# Variants of a nanobody against a Micromonospora DUF6966 protein

The target was a DUF6966 domain-containing protein from Micromonospora: MKNNADRLHNLLLEVAYVLRIDEPRWSSSVAGLGRRLDEAGTDRHVRQRVVRDILGLYRHGMGGFQDVVLQRDGAVLPEQQQLDRLRSALFEESRRQLAGEPL

The starting binder was a nanobody (VHH): DVQLVESGGGLVQPGGSLRLSCAASGFTFSRYIMGWFRQAPGKEREFIGAITGLFKLTWYAYSEKGRFTISRDNSKNTLYLQMNSLRPEDTAVYYCAADRYSFLRPDAIEYWGQGTLVTVSS

Structure prediction before any mutation:
């Protein structure tokens, strides 16, 4: 089962994609984590550090990654629903990979 | 031995429609952001739009909104471009592209196709 690395990588990419236009700094941060994951290759210690840093995005007070809202002119963008789903999936997959469960 | 092979180009009348395909091989198709570009004679290569691998999120160049639709079939390793309401200005060579992290920035694209010619003329 080699899909764990592929799934996490794709989730980072798709979160970064959704953030690209209206939150480019967050987009760059998330894409950078994806690049670090690729660079880690099969090094489990480096990979786990990246996974912990992904989870670190979710440790925050108000205004952190989890609180990002996509809006223009005071209106929430339709893409917000996609961001919400992707952020949840990214958290769940990061937790699963840290726990060592390849399901 | 990566290949991206475009097809479906040809001559079409103004107002017509065309569907382009891009067959991919030699890499894990679903891991890649796929995109379409075009290059009209004497012009620089121009981004049309892109689609992500897992959730198939799309975005388009502003000028192409509403006329073009990008889709993909991961089971067939194929990318599509549906073009409607074609105009003579759409005459160009159309290229598919595959990338992961640059969101299809042209100087960072990992793989390009060879192109397929679309001619829109009476």
């Amino acid at each position: 089962m080699k899909n764990n690395a592929d799934r996490l990588h794709n989730l980072l990419l798709e979160v970064a994609y959704v953030l690209r236009i209206d939150e480019p700094r967050w987009s760059s941060s998330v894409a950078g984590l994806g690049r670090r994951l690729d660079e880690a290759g099969t090094d489990r210690h480096v990979r786990q550090r990246v996974v912990r840093d992904i989870l670190g995005l979710y440790r925050h007070g108000m205004g952190g990654f989890q609180d990002v809202v996509l809006q223009r002119d005071g209106a929430v963008l339709p893409e917000q629903q996609q961001l919400d789903r992707l952020r949840s999936a990214l958290f769940e997959e990061s937790r699963r990979q840290l726990a060592g469960e390849p399901l | 031995d990566v290949q991206l092979v475009e097809s479906g180009g040809g001559l079409v009348q103004p107002g017509g429609s065309l569907r382009l395909s891009c067959a991919a091989s030699g890499f894990t198709f679903s891991r890649y952001i796929m995109g379409w570009f075009r290059q009209a004679p004497g012009k620089e290569r121009e981004f049309i739009g892109a689609i992500t691998g897992l959730f198939k999120l799309t975005w388009y160049a502003y000028s192409e909104k509403g006329r073009f639709t990008i889709s993909r079939d991961n089971s067939k390793n194929t990318l599509y471009l549906q073009m409607n309401s074609l105009r003579p200005e759409d005459t160009a060579v159309y290229y598919c592209a595959a990338d992961r992290y640059s969101f299809l920035r042209p100087d960072a694209i990992e793989y390009w196709g060879q192109g397929t010619l679309v001619t829109v003329s009476s």

The site was largely helical. The binder's CDR1 met target D6 and D38, CDR2 gathered around target E14 and reached Q82 and L86, and CDR3 covered target H9, L13, Y17 and their neighbours. Residues are numbered sequentially along each chain, without an antibody scheme.

Every structure and outcome here reflects a computed view of the interface, not a laboratory measurement. Each mutant was compared with the parent sequence, the best design up to that point.

## 1. S102Y/F103M

In predicted binding, S102Y/F103M made the binder far inferior to the parent sequence. Binder F103 had rested against target A16, Y17 and R20, while S102 had no steady partner. The mutant could not be placed reliably on the target, so the effects of added bulk and a lost ring remained unresolved.

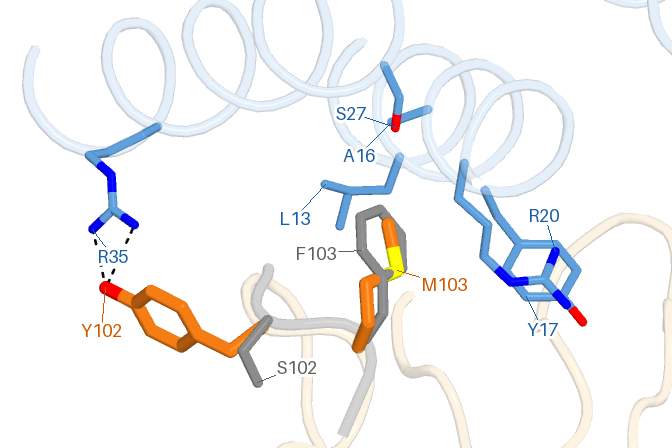
S102Y/F103M, with old side chains in gray, new ones in orange, and target residues including A16, Y17 and R20 in blue. Each close-up shows one of several predicted models, with close polar atoms joined by dashes; some don't hold up in repeat predictions, and the text doesn't count them.

## 2. R100G/Y101R

Modelled binding after R100G/Y101R deteriorated sharply, and no convincing complex emerged. Binder R100 had formed a salt bridge with target D38, and binder Y101 had lain among target H9, L13, G34 and R35. Glycine cannot make that bridge and arginine is a poor substitute for a ring, so either change could have been costly.

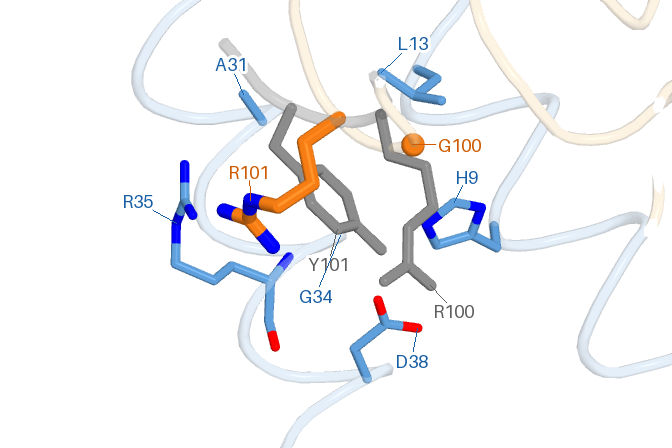
R100G/Y101R laid onto the parent's pose, near target H9, L13, R35 and D38.

## 3. R100K/Y101F

Following R100K/Y101F, the complex was predicted to be far more stable. Binder K100 kept the salt bridge to target D38 and leaned on H9 instead of L13. Binder F101 gave up tyrosine's hydrogen bonds to target H9 and D38, but reached A31 and made a backbone hydrogen bond with R35. Backbone hydrogen bonds also appeared from binder S30, R31 and G53 to target N10, H9 and E14, respectively.

The ring may have seated better without its hydroxyl, although neither change was tested alone. This mutant became the parent sequence.

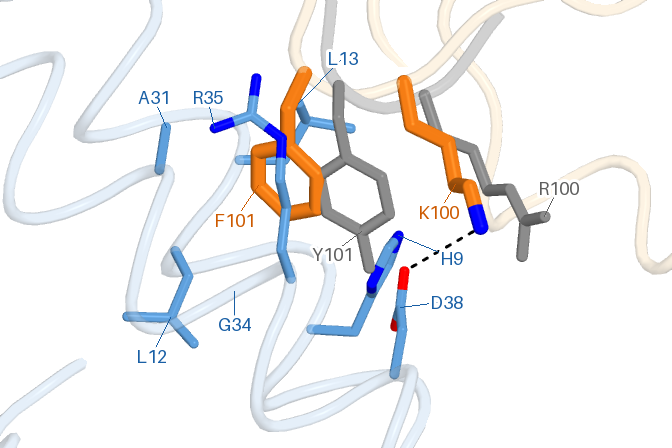
R100K/Y101F beside target H9, L13, A31, R35 and D38.

## 4. I33L/L54D/F55D

For the I33L/L54D/F55D mutant, the expected strength of binding shrank greatly, leaving no dependable pose. Binder I33 had touched target L13, while binder L54 and F55 had covered target N10, L11 and L86 and made backbone hydrogen bonds to E14. The aspartates plausibly both removed hydrophobic cover and repelled that glutamate.

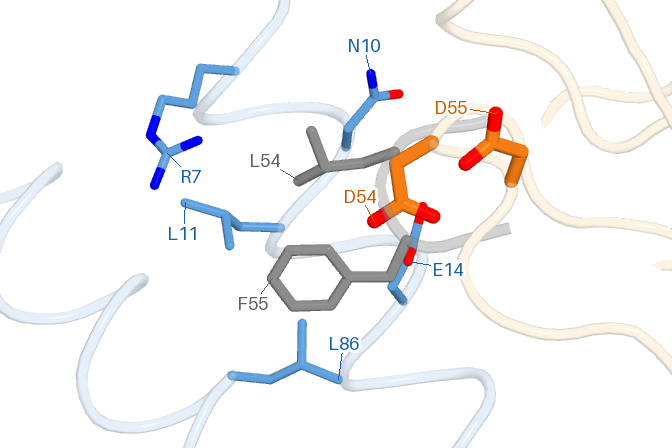
L54D/F55D laid onto the parent's pose, near target N10, L11, E14 and L86.

## 5. T52R/F55S

As a binder, T52R/F55S was computed to be much inferior to the parent sequence. Binder T52 had hydrogen-bonded to target E14 and touched Y17, and binder F55 had met target L86. Arginine may have been too long for the threonine's place and serine too small to replace a ring, but the mutant's placement was too uncertain to tell.

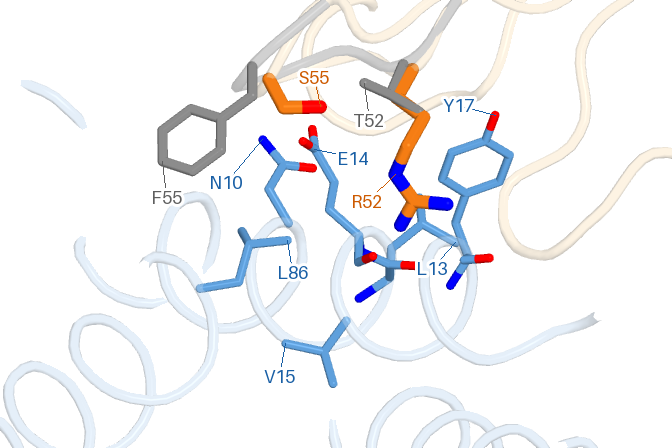
T52R/F55S laid onto the parent's pose, near target E14, Y17 and L86.

## 6. G53K/L54K/L57F

Predicted binding after G53K/L54K/L57F deteriorated severely, with no well-defined complex. The backbone of binder G53 and L54 had bonded to target E14, and binder L57 had rested on target Q82. Although lysine complements glutamate in charge, these changes may have distorted the turn that presented the backbone.

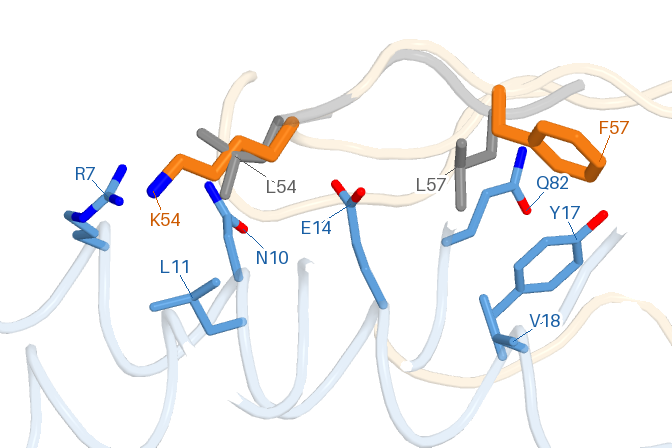
L54K/L57F laid onto the parent's pose, near target N10, L11, E14 and Q82.

## 7. T58K/F103L/P106E

Following T58K/F103L/P106E, the modelled complex was more stable. Binder L103 kept target A16 and Y17 but lost the ring's contacts with L13 and R20. Binder T58 had only grazed the target, and neither K58 nor E106 engaged it steadily. Elsewhere, binder A50 replaced T52 against target Y17, while binder W59 and F101 reached target E79 and L12, respectively.

The smaller leucine may have let the interface settle, but the gain belonged to the changes as a group. All three entered the parent sequence.

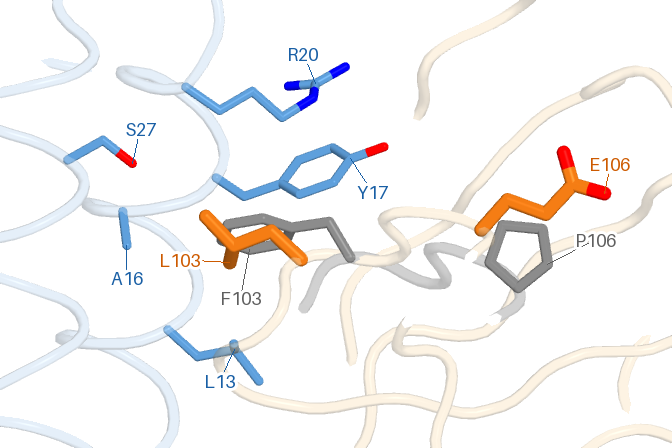
F103L/P106E with target L13, A16, Y17 and R20.

## 8. W59Y

For the W59Y mutant, the predicted strength of binding grew. Tryptophan had contacted target Y17 and E79, whereas tyrosine lay against Y17 and V18. Binder L104 also joined the group around target Y17. The smaller ring seemingly fitted this nonpolar patch better, and the change was carried forward.

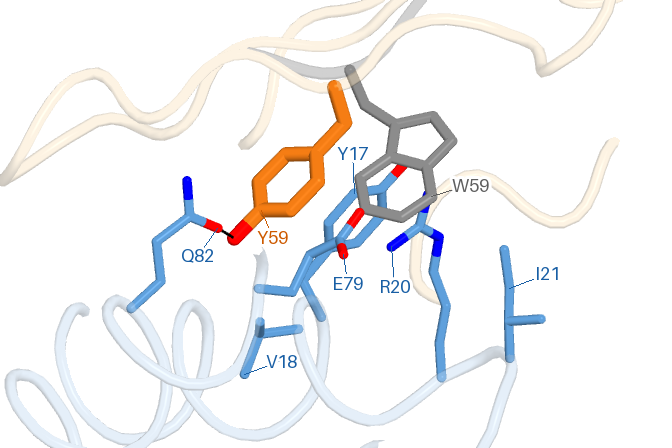
W59Y beside target Y17, V18 and E79.

## 9. L54W/Y59W/F101Y

In modelled binding, L54W/Y59W/F101Y left the binder far inferior to the parent sequence. Binder W54 traded target L11 for R7, and binder W59 traded target V18 for R20 and I21. Binder Y101 touched target D38 but lost L12, A31 and the backbone bond to R35. The bond from binder G53 to target E14 also disappeared. Each change added bulk, which may have prevented close seating.

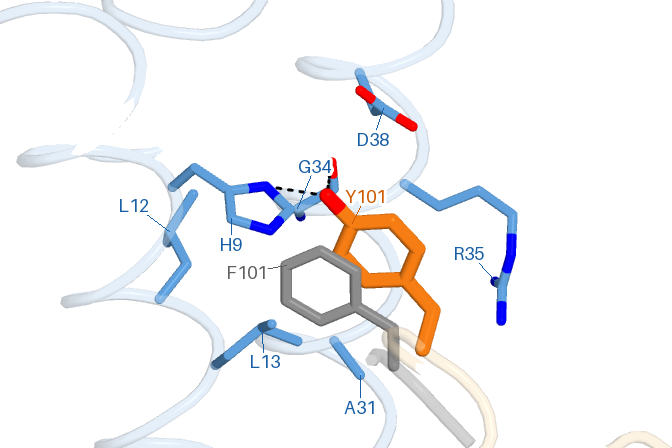
F101Y among target H9, L12, A31, R35 and D38.

## 10. F101Y/L103Y

Computed binding after F101Y/L103Y deteriorated greatly, and no reliable arrangement was found. Binder F101 had nestled against target L12, L13 and A31, and binder L103 against target A16 and Y17. These largely nonpolar surfaces may have been ill suited to larger, hydroxyl-bearing side chains.

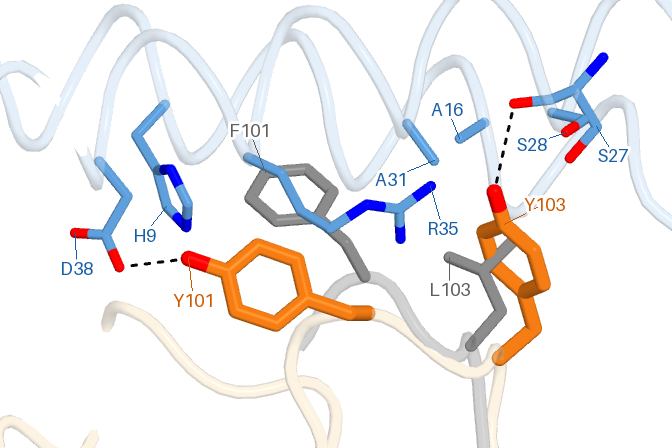
F101Y/L103Y with target H9, A16, A31 and R35.

## 11. R31K/A50P

Following R31K/A50P, the complex was expected to be less stable. Binder K31 kept the salt bridge to target D6 but lost the bridge to D38 and the side-chain hydrogen bond to H9. Binder P50 still touched target Y17. Binder Y59 gained target E79, while binder L57 and L104 lost target L86 and Y17, respectively. Either the lost polar bonds or proline's backbone constraint could have mattered.

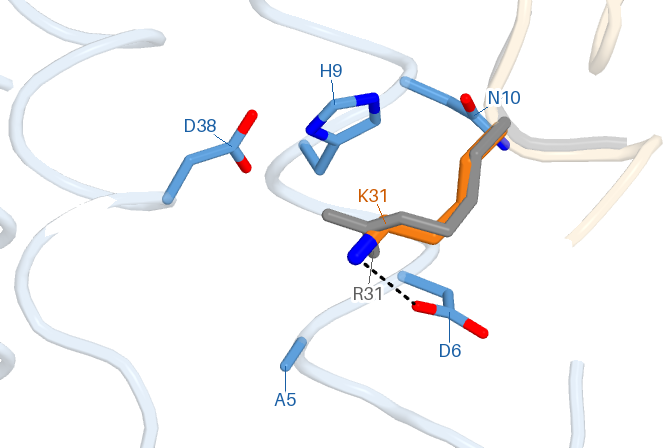
R31K beside target D6, H9 and D38.

## 12. Y59K/F101D/S102W

For the Y59K/F101D/S102W mutant, predicted binding strength fell steeply, and its position on the target was uncertain. Charged residues replaced the binder rings that had covered target Y17 and V18 and the pocket by L13, probably a poor exchange. Binder S102 had merely brushed target R35, and tryptophan's effect there could not be separated.

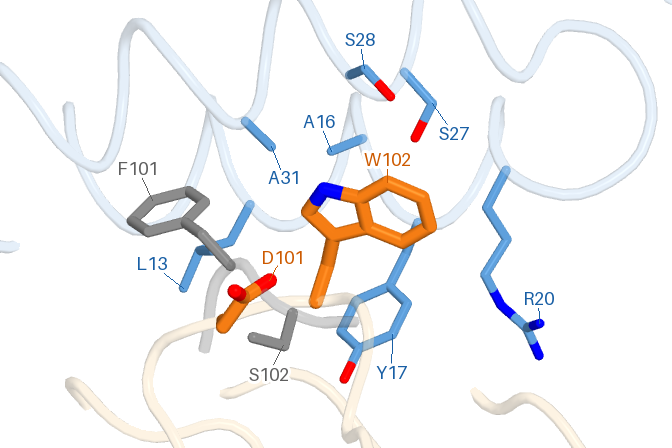
F101D/S102W with target L13, A16, Y17 and A31.

## 13. S30R

In expected binding, S30R put the binder on par with the parent sequence. Binder R30 kept the backbone bond to target N10 and added a salt bridge to D6, while binder Y62 gained a hydrogen bond to target R72. The extra contacts brought no clear benefit, perhaps because water competes well for such partners. S30 was retained.

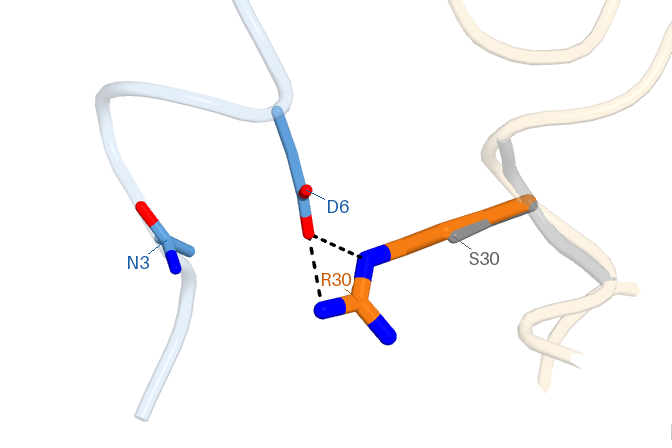
S30R beside target N3 and D6.

## 14. L54R

Modelled binding after L54R deteriorated drastically, leaving no credible pose. Leucine had fitted against target N10 and L11, close to R7. This single change suggested a need for a moderately sized hydrophobic side chain, consistent with the mutants that carried aspartate, lysine or tryptophan here.

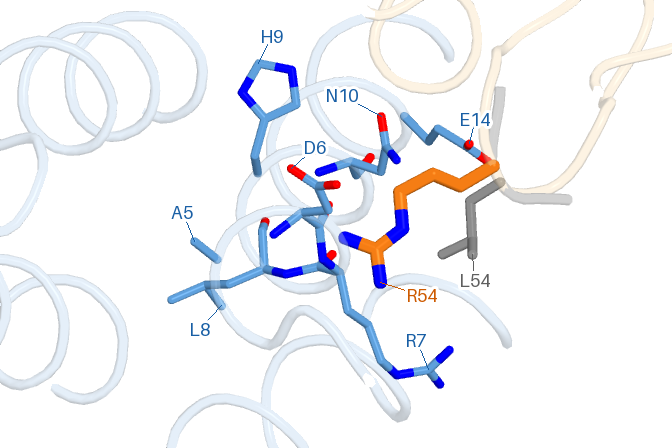
L54R laid onto the parent's pose, near target R7, N10 and E14.

## 15. L54D/L57P/L103G

Following L54D/L57P/L103G, the predicted complex was far less stable and poorly defined. The binder's leucines had met separate target patches: N10 and L11, Q82 and L86, and A16 and Y17. Losing nonpolar contact across the site was a likely cause, and proline and glycine may also have altered the loops.

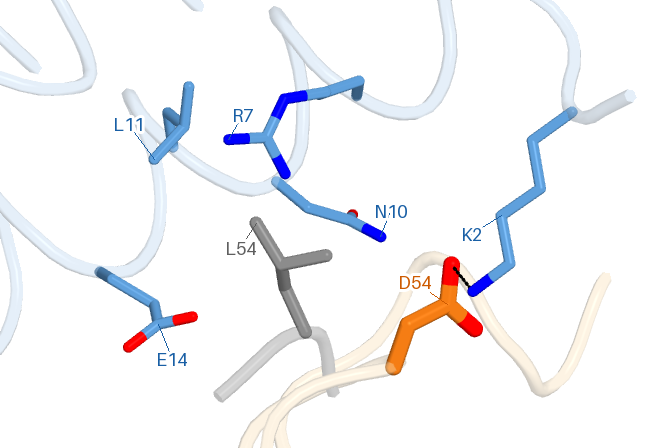
L54D with target R7, N10, L11 and E14.

## 16. R31K

For the R31K mutant, the computed strength of binding persisted at about the same level. Lysine again held target D6 while losing the bridge to D38 and the side-chain bond to H9. Those bonds therefore appeared dispensable, which implicated A50P, alone or in combination, in mutant 11. The parent sequence kept R31.

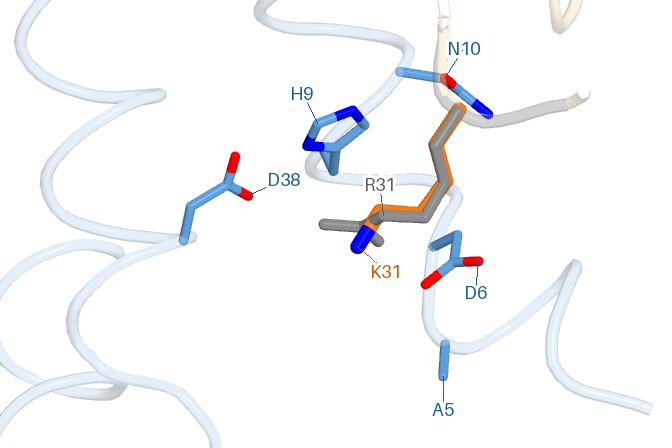
R31K with target A5, D6, H9, N10 and D38.

## 17. F101R

In predicted binding, F101R made the binder far inferior to the parent sequence. Arginine formed a salt bridge with target D38 but abandoned H9, L12, L13, A31, G34 and R35, and binder R31 lost its hold on target H9. The charge pair apparently could not compensate for an empty pocket.

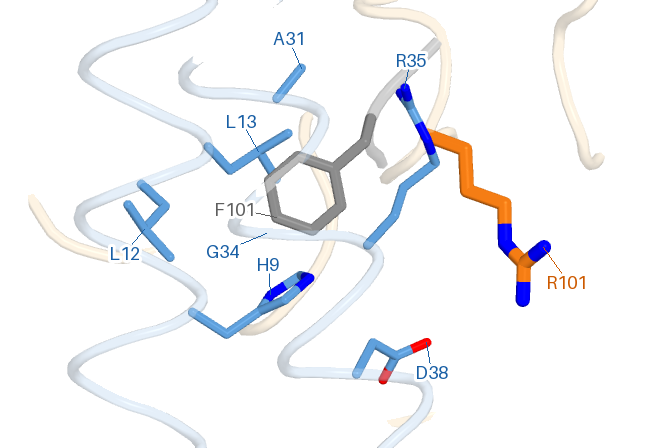
F101R with target H9, L12, L13, A31, R35 and D38.

## The final design and the target's preferences

The highest-ranked variant carried T58K/W59Y/R100K/Y101F/F103L/P106E. It was predicted to bind far better than the start, with a confidently modelled interface.

Its sequence was: DVQLVESGGGLVQPGGSLRLSCAASGFTFSRYIMGWFRQAPGKEREFIGAITGLFKLKYYAYSEKGRFTISRDNSKNTLYLQMNSLRPEDTAVYYCAADKFSLLREDAIEYWGQGTLVTVSS

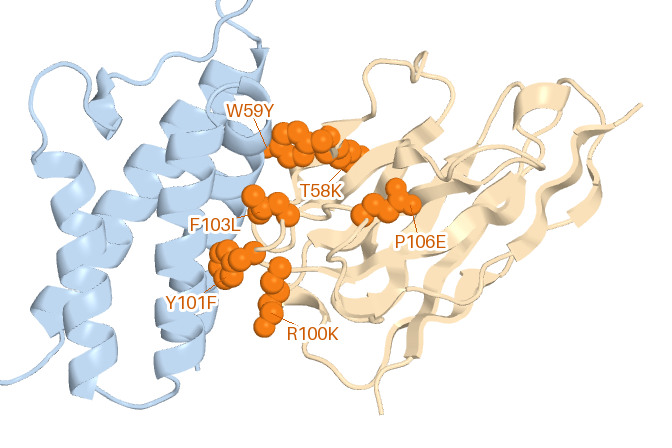
The final complex, with the target in pale blue, the binder in pale orange, and side chains that differ from the start as orange spheres.

The predictions favored closely fitting hydrophobic side chains, most clearly binder F101 in the pocket between target H9, L12, L13, A31, G34 and R35, and binder L54 against target N10 and L11. Around target Y17, they preferred tyrosine to tryptophan at binder position 59, supported by I33, A50, L103 and L104. Binder F55 and L57 covered target L86, although neither they nor L103 were tested alone.

The favored designs also held target E14 with binder T52 and the backbone of positions 53 to 55. They set positive side chains at binder positions 31 and 100 opposite target D6 and D38, with arginine or lysine serving at 31.

The predictions argued against charge or extra bulk at binder positions 54 and 101 and, less directly, against polar replacements for F55 or proline at position 50. They favored keeping the nonpolar patches filled over adding salt bridges.